A Minibinder Interface on a DUF1990 Domain

A loop-borne tryptophan is the most distinctive residue of the site examined here, on a DUF1990 domain-containing protein from Nocardiaceae. Around it lie strand, helix and loop surfaces, which face a helical minibinder of 91 residues.

The target sequence is MSVVTPPVVRQHGISDDLLALTTLTDIAYIDCHVLETTTATTRTAQQWAHAIMADVPDTIRDQLAAAWSRIELDLHPGAPDTVAGWRIALATPERVVLRANSGLGFHGELVVEVDDGTVRIATFVAMGESWTPAAWFSIVPGHLAFVRSLLERAGQRATGPAL

The starting binder sequence is SLEEIIREERKEVLIDMIKDLVKNEDEKSTREKTKKRILKMHFLILSYEEQLEVLRRVEKEYGDEEMIEFVLEVLKEVREVKEEEKKKEKK

Backbone model:
């Protein structure tokens, strides 16, 4: 029987546990979105990452590509060992670390973590020596809306009927 | 609305960061420096009016002089960053 999932919420504060997820240094931006679902452990973290950001309708794919192009992320869509063009830096059943560097001089990392009943996606941005982060911060409101919606969609598809 | 939720969350996240940094009795200075950098950058994305809103909420909801002084110091540093940005843009 299907289970009603609560809405995705943003994790507040910056705990040491959250900071421990990133492999980047000199972090200047962080967010973390949480989905509580009984289906959390039915997928690996990498499978969740695919559901969140790769197995999406063409309109969403185009919107993501446009947003990522605006901050000049160096993505390799279709390449092996990527999710939606983000390079897989580490993958275990419970955690996948995705990396992409920006031509604007900052470094991005997405971390998907799965535990009993919970799926999280965290965003980390490190600013390089040249700190002009305006391009990243100009898209932050859109990014926050996207990541919430993508995680919600992935959760709904995990509990819904097969396509 | 989703926009209202996101706007409120940005301020709530900042307030929780402030509480963590002011009342954390620990730790390794590297972690503290990282959290402070993140706090400053999150303030940078707020408008002046939004920055004042965070200050007002800290004053009203907590009344903690230490938190208020911390926020004022961070906002001073944020202004210094914005002044440096203006100098670079004029080159």
């Amino acid at each position: 029987m299907s289970v009603v999932t609560p809405p995705v919420v943003r994790q507040h504060g910056i705990s040491d546990d959250l900071l421990a997820l990133t492999t980047l240094t000199d972090i200047a931006y962080i967010d973390c979105h949480v989905l509580e679902t009984t289906t959390a452990t039915t997928r690996t973290a990498q499978q969740w990452a695919h559901a969140i950001m790769a197995d999406v309708p063409d309109t969403i794919r185009d919107q993501l590509a446009a947003a990522w192009s605006r901050i000049e992320l160096d993505l390799h869509p279709g390449a092996p060992d990527t999710v939606a063009g983000w390079r897989i830096a580490l993958a275990t059943p419970e955690r996948v670390v995705l990396r992409a560097n920006s031509g604007l001089g900052f470094h991005g990392e997405l971390v998907v973590e799965v535990d009993d009943g919970t799926v999280r996606i965290a965003t980390f941005v490190a600013m390089g020596e040249s700190w002009t982060p305006a391009a990243w911060f100009s898209i932050v409101p859109g990014h926050l809306a996207f990541v919430r919606s993508l995680l919600e969609r992935a959760g709904q598809r995990a509990t819904g009927p097969a396509l | 609305s989703l926009e209202e939720i996101i706007r409120e969350e940005r301020k709530e996240v900042l307030i929780d960061m402030i509480k963590d940094l002011v009342k954390n009795e620990d730790e390794k200075s590297t972690r503290e420096k990282t959290k402070k950098r993140i706090l400053k950058m999150h303030f940078l994305i707020l408008s002046y009016e939004e920055q004042l809103e965070v200050l007002r909420r800290v004053e009203k909801e907590y009344g903690d002089e230490e938190m208020i002084e911390f926020v004022l110091e961070v906002l001073k540093e944020v202004r210094e960053v914005k002044e440096e940005e203006k100098k670079k843009e004029k080159k």

All structures are predicted, and every shift in binding is a computational judgement of those structures, not a measurement. Each mutant is made from, and compared with, the baseline, meaning the best design up to that point.

(1) The first mutant changes Ile38 to Tyr and Glu85 to Pro. Ile38, in binder helix 2, rests against target Ile14, Ile27, Ala28 and Ile30, whereas Glu85, in helix 4, only grazes target Pro133. The mutant ranks far lower, and no reliable complex emerges. Tyrosine may overfill the hydrophobic patch, or proline may distort its helix.

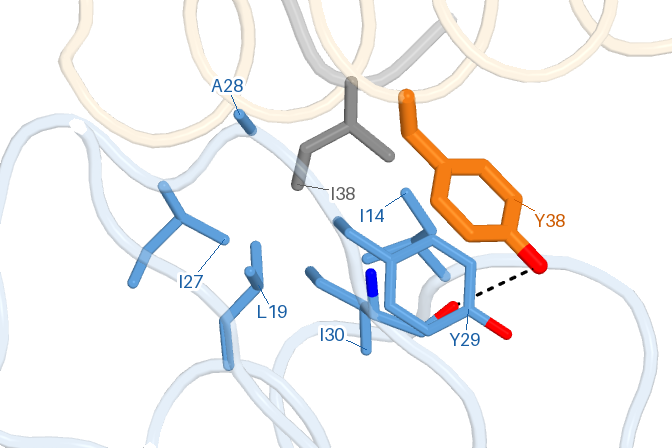
Ile38 to Tyr near target Ile14, Ile27, Ala28 and Ile30, with the old side chain gray, the new one orange and target residues blue. The close-ups each come from a single predicted structure, whose polar contacts are dashed; the text counts only contacts that most of the models share.

(2) Arg10 to Tyr alters a residue of binder helix 1 that lies against target Leu144. Predicted binding is better, and this mutant becomes the baseline. Tyrosine keeps the contact, while binder Glu9 gains a hydrogen bond to the backbone of target Arg10. An uncharged ring plausibly suits a leucine neighbour better than a positive charge does.

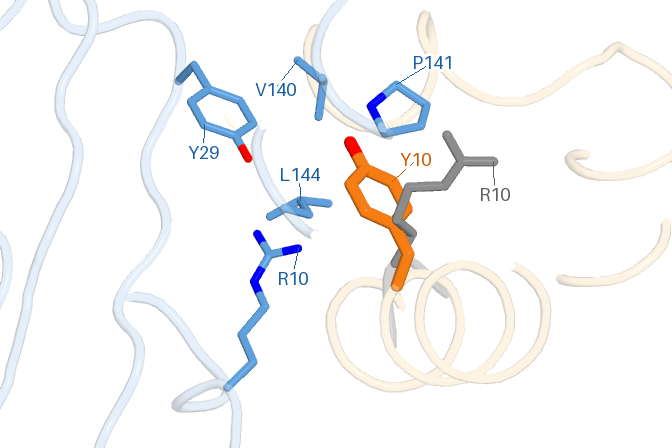
Arg10 to Tyr, with target Arg10, Val140, Pro141 and Leu144.

(3) Arg31 to Tyr is paired with Ile45 to Ala. From a binder loop, Arg31 touches target Leu19 and forms a salt bridge with target Asp16; Ile45, in helix 2, meets target Tyr29, Phe137 and Val140. The pair ranks higher, and both changes are carried forward. Tyr31 lies against Asp16 and Leu19 without the salt bridge, Ala45 retains only Phe137, and binder His42 loses its hydrogen bond to the backbone of target Ile30. These losses do not explain the gain, which cannot be assigned to either change.

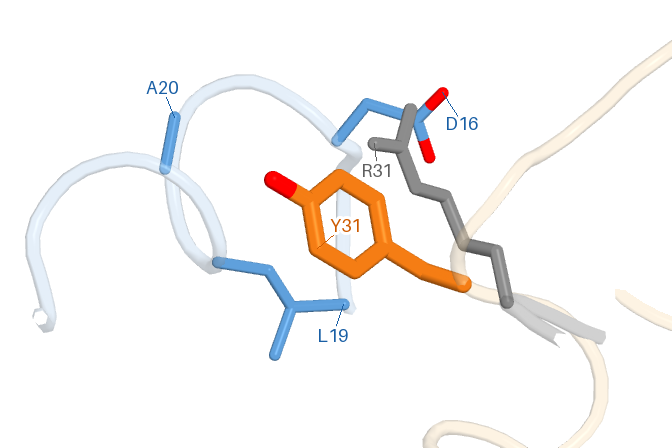
Arg31 to Tyr beside target Asp16, Leu19 and Ala20.

(4) Arg37 to Lys and Met41 to Leu both fall in binder helix 2. Arg37 contacts target Asp26, Ala28 and Met127 and hydrogen-bonds to the backbone of target Ile27, while Met41 sits against target Ala28, Pro133 and Phe137. This mutant is predicted to bind worse. Leu41 keeps methionine's partners and adds target Trp131, but Lys37 makes only a salt bridge to Asp26, and binder Glu9 and His42 lose their hydrogen bonds to target Arg10. Lysine may preserve the charge without matching arginine's broad, hydrogen-bonding tip.

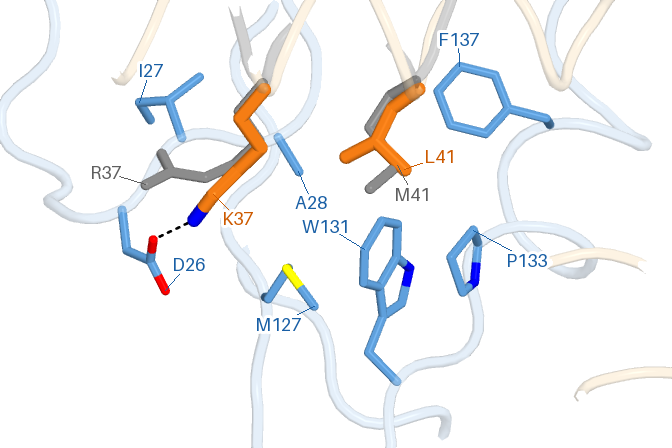
Met41 to Leu and Arg37 to Lys, with target Asp26, Ile27, Ala28, Trp131, Pro133 and Phe137.

(5) Ile6 to Val removes a carbon from a binder helix 1 side chain that leans on target Leu144 and Ala145. The result ranks below the baseline. Val6 touches target Pro141 and Leu144, binder Tyr10 moves from Leu144 to target Val140, and Glu9 loses its backbone hydrogen bond. The shorter side chain seems to let helix 1 settle differently.

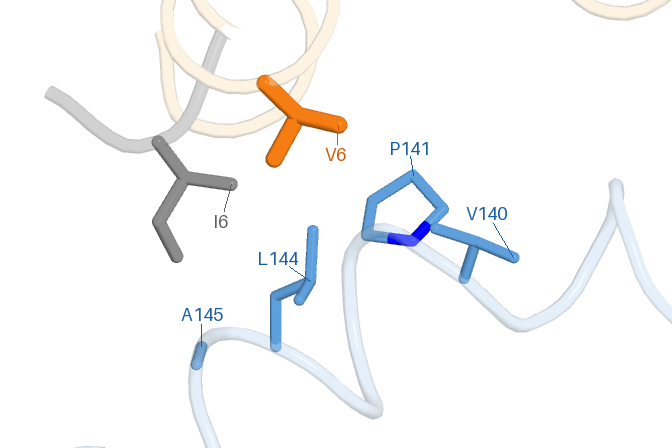
Ile6 to Val against target Val140, Pro141, Leu144 and Ala145.

(6) Ile5 to Trp and Val13 to Ala are combined in binder helix 1. Ile5 scarcely reaches target Arg148, and Val13 contacts target Arg10 and His12. Binding is predicted to be worse. Trp5 does lie against Arg148, but Ala13 keeps only His12, binder Ile6 leaves target Ala145, and the hydrogen bonds from binder Glu9 and His42 to target Arg10 disappear. Either the added bulk or the lost support could unsettle the helix.

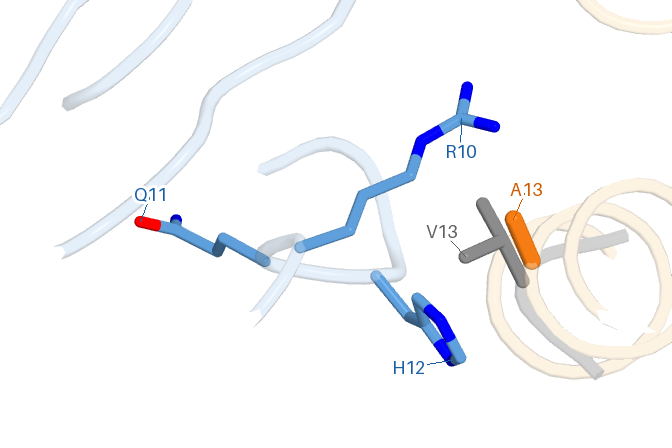
Val13 to Ala beside target Arg10, Gln11 and His12.

(7) Glu85 to Val replaces a binder helix 4 residue that only brushes target Pro133 and Ala134. The ranking is essentially unchanged, and the baseline stands. Valine settles against Pro133, but a small hydrophobic contact at this margin apparently adds little.

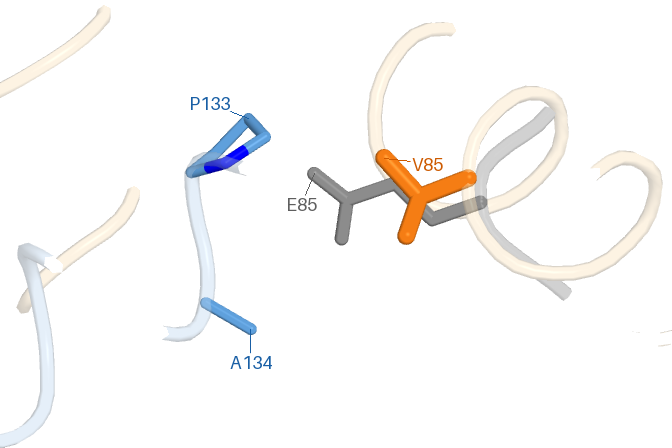
Glu85 to Val near target Pro133 and Ala134.

(8) Glu12 to Pro accompanies Met41 to Leu. Glu12, in binder helix 1, lightly touches target His12, and Met41 contacts target Ala28, Pro133 and Phe137. The mutant ranks far lower, with no dependable binding arrangement. Since Leu41 still allowed a complex in mutant 4, suspicion falls on proline, which cannot donate the backbone hydrogen bond a helix needs.

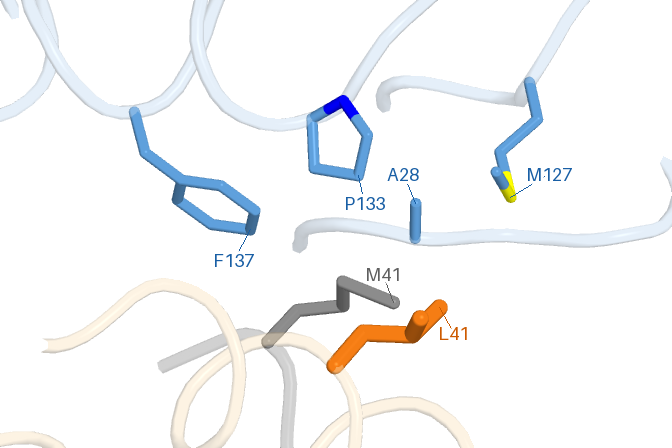
Met41 to Leu, with target Ala28, Met127, Pro133 and Phe137.

(9) Glu9 to Leu is made with Tyr31 to Arg. Binder Glu9 packs against target Arg10, hydrogen-bonds to its backbone and forms a salt bridge with target Arg148; Tyr31 covers target Asp16 and Leu19. Predicted binding is far worse, and the binder cannot be placed with confidence. Earlier baselines accommodated Arg31, so the likelier cause is leucine, which can make neither of glutamate's polar interactions.

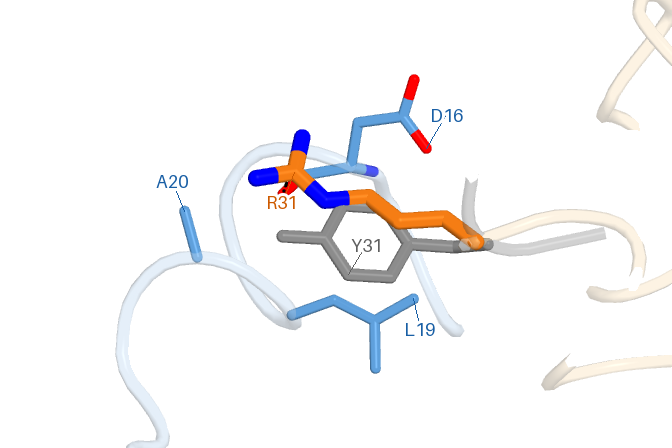
Tyr31 to Arg near target Asp16, Leu19 and Ala20.

(10) Glu9 to Met and Asp20 to Gln both alter binder helix 1. Glu9 links target Arg10 and Arg148, while Asp20 barely reaches target Ile14. This combination ranks far below the baseline. Met9 finds no lasting partner, Gln20 only skims target Gly13, and binder Ile6, Tyr10 and Val13 lose target Ala145, Leu144 and His12, respectively. Together with mutant 9, this suggests that the acidic group holds helix 1 in place.

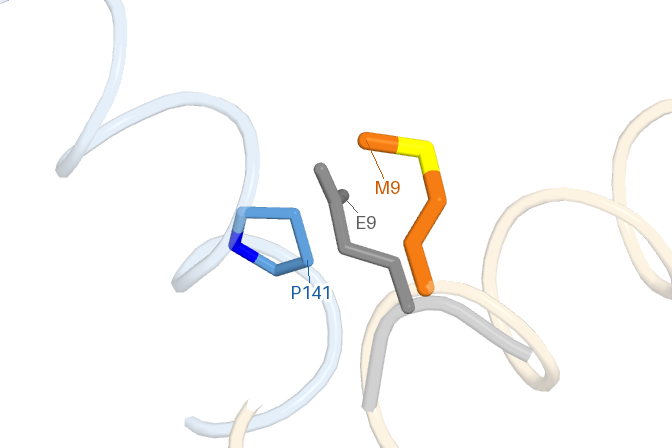
Glu9 to Met near target Pro141, with the old binder laid onto the new pose.

(11) Arg37 to Gln and Ile38 to Met change neighbours in binder helix 2. Arg37 spans target Asp26, Ala28 and Met127 and bonds to the Ile27 backbone; Ile38 meets target Ile14, Ile27, Ala28 and Ile30. The mutant is predicted to bind far worse. Met38 keeps isoleucine's partners, but Gln37 hardly touches Ile27 and Met127, and binder Glu9 and His42 release target Arg10. Short, neutral glutamine is the more obvious weakness, although methionine may contribute.

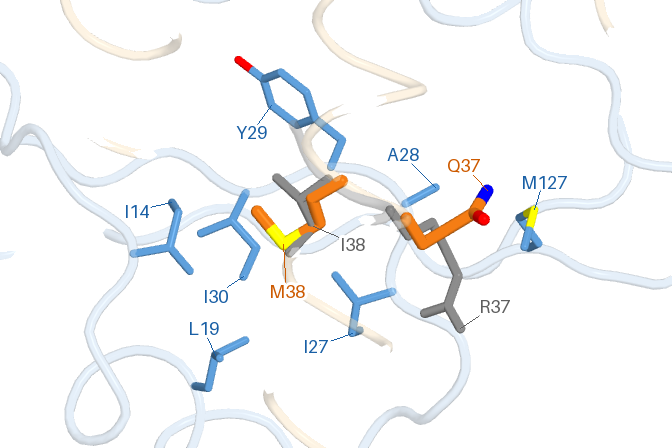
Ile38 to Met and Arg37 to Gln, with target Ile14, Ile27, Ala28, Ile30 and Met127.

(12) Arg37 to Tyr is joined by Glu85 to Leu. Binder Arg37 grips the target's Asp26 to Ala28 stretch, whereas Glu85 is only loosely near target Pro133 and Ala134. A far lower ranking follows. Tyr37 rests on target Ile27 without the backbone hydrogen bond, Leu85 makes no persistent contact, and binder Ile6 slips from target Leu144 and Ala145 to Pro141. Because position 85 tolerated valine, the loss of arginine is the more probable cause.

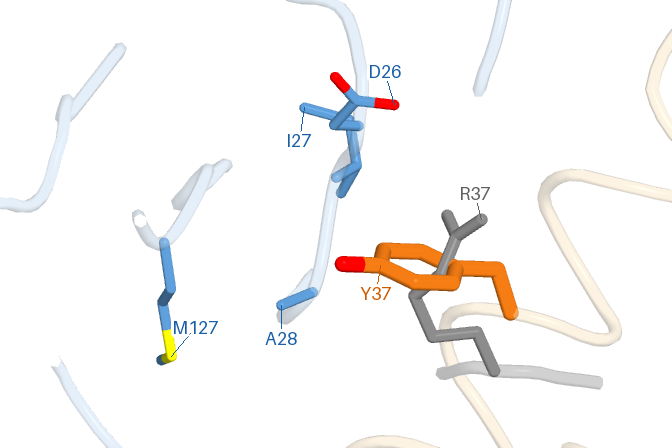
Arg37 to Tyr beside target Asp26, Ile27, Ala28 and Met127.

(13) Ile6 to Pro is combined with Tyr31 to Phe. Binder Ile6 contacts target Leu144 and Ala145, and Tyr31 contacts target Asp16 and Leu19. The prediction is of far worse binding. Phe31 keeps both partners and adds target Ala20, but Pro6 has no stable contact, binder Glu9 loses target Arg10, and Tyr10 leaves Leu144. The pattern points to disruption of helix 1 more than to the missing hydroxyl.

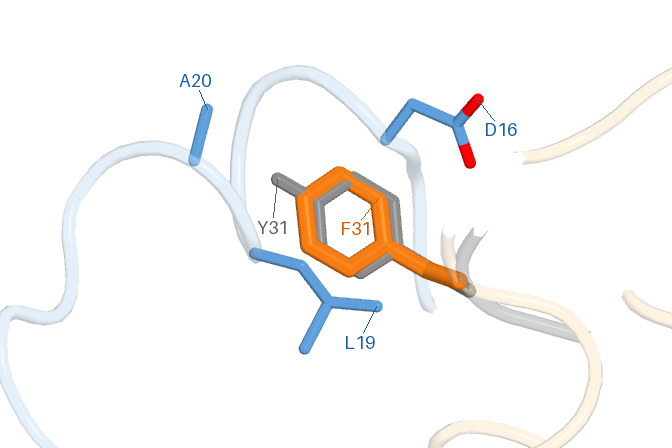
Tyr31 to Phe against target Asp16, Leu19 and Ala20.

(14) Met17 to Leu and Val81 to Ile are both conservative changes. Met17, in binder helix 1, touches target Ile14; Val81, in helix 4, has no consistent target contact in the baseline. The mutant ranks higher and becomes the new baseline. Leu17 stays on Ile14, joined by binder Val13, and Ile81 remains out of contact. Binder Arg37 gains a salt bridge with target Asp26, while binder Asp16 and Lys35 lose hydrogen bonds to target His12 and Ile14. Snugger packing around Ile14 is plausible, but neither change is tested alone.

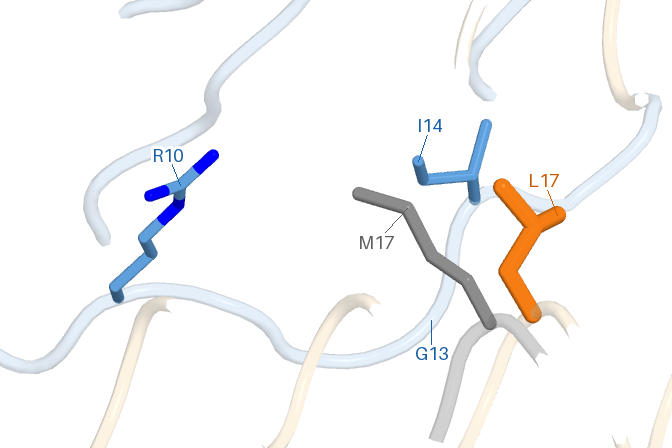
Met17 to Leu near target Arg10, Gly13 and Ile14.

(15) Ile6 to Val is paired with Glu59 to Leu. Binder Ile6 lies against target Leu144 and Ala145, and Glu59, in helix 3, has no regular target contact. The pair ranks far lower. Val6 keeps only Leu144, Leu59 stays clear of the target, and binder Glu9 again loses its backbone hydrogen bond. This echoes mutant 5, though the contacts do not explain the larger drop.

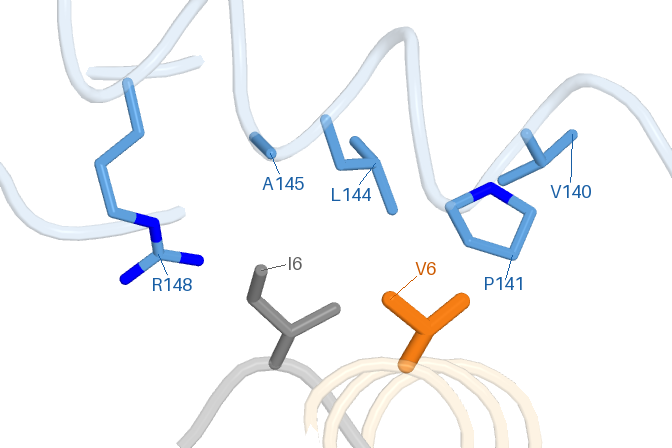
Ile6 to Val, with target Pro141, Leu144, Ala145 and Arg148.

The best design is mutant 14, which carries Arg10 to Tyr, Met17 to Leu, Arg31 to Tyr, Ile45 to Ala and Val81 to Ile. It ranks far higher than the start, and its interface is predicted with confidence.

Its sequence is SLEEIIREEYKEVLIDLIKDLVKNEDEKSTYEKTKKRILKMHFLALSYEEQLEVLRRVEKEYGDEEMIEFVLEVLKEVREIKEEEKKKEKK

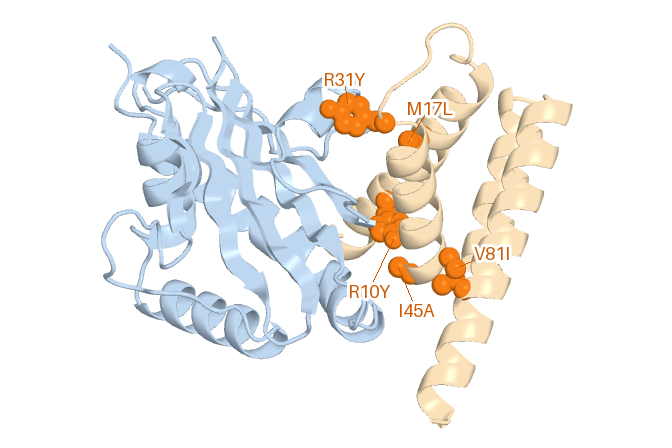
The final complex, with the target pale blue, the binder pale orange and the side chains that differ from the start as orange spheres.

The predictions favor a binder anchored through helices 1 and 2. Helix 1 wants isoleucine at position 6, against target Leu144 and Ala145, and glutamate at position 9, linking target Arg148 to the backbone of target Arg10. That backbone bond is absent from every lower-ranking mutant that still forms a complex, though it may be a sign of good seating as much as a cause. Tyrosine is preferred to arginine at binder position 10, despite making no steady contact in the final complex.

Helix 2 appears to need arginine at position 37, for target Asp26 and the Ile27 backbone. Beside it, hydrophobic Ile38 covers target Ile27, Ala28 and Ile30, and Met41 covers Ala28, Pro133 and Phe137. The best design also sets Val13 and Leu17 on target Ile14, Tyr31 on target Asp16 and Leu19, and a small Ala45 on target Phe137. Most of these preferences rest on paired changes and remain inferences.

The predictions discourage shortening binder Ile6, replacing Glu9 or Arg37, and placing proline in the helices. Extra contact at the margins, whether with target Trp131, Arg148 or Pro133, brings no evident reward in these mutants.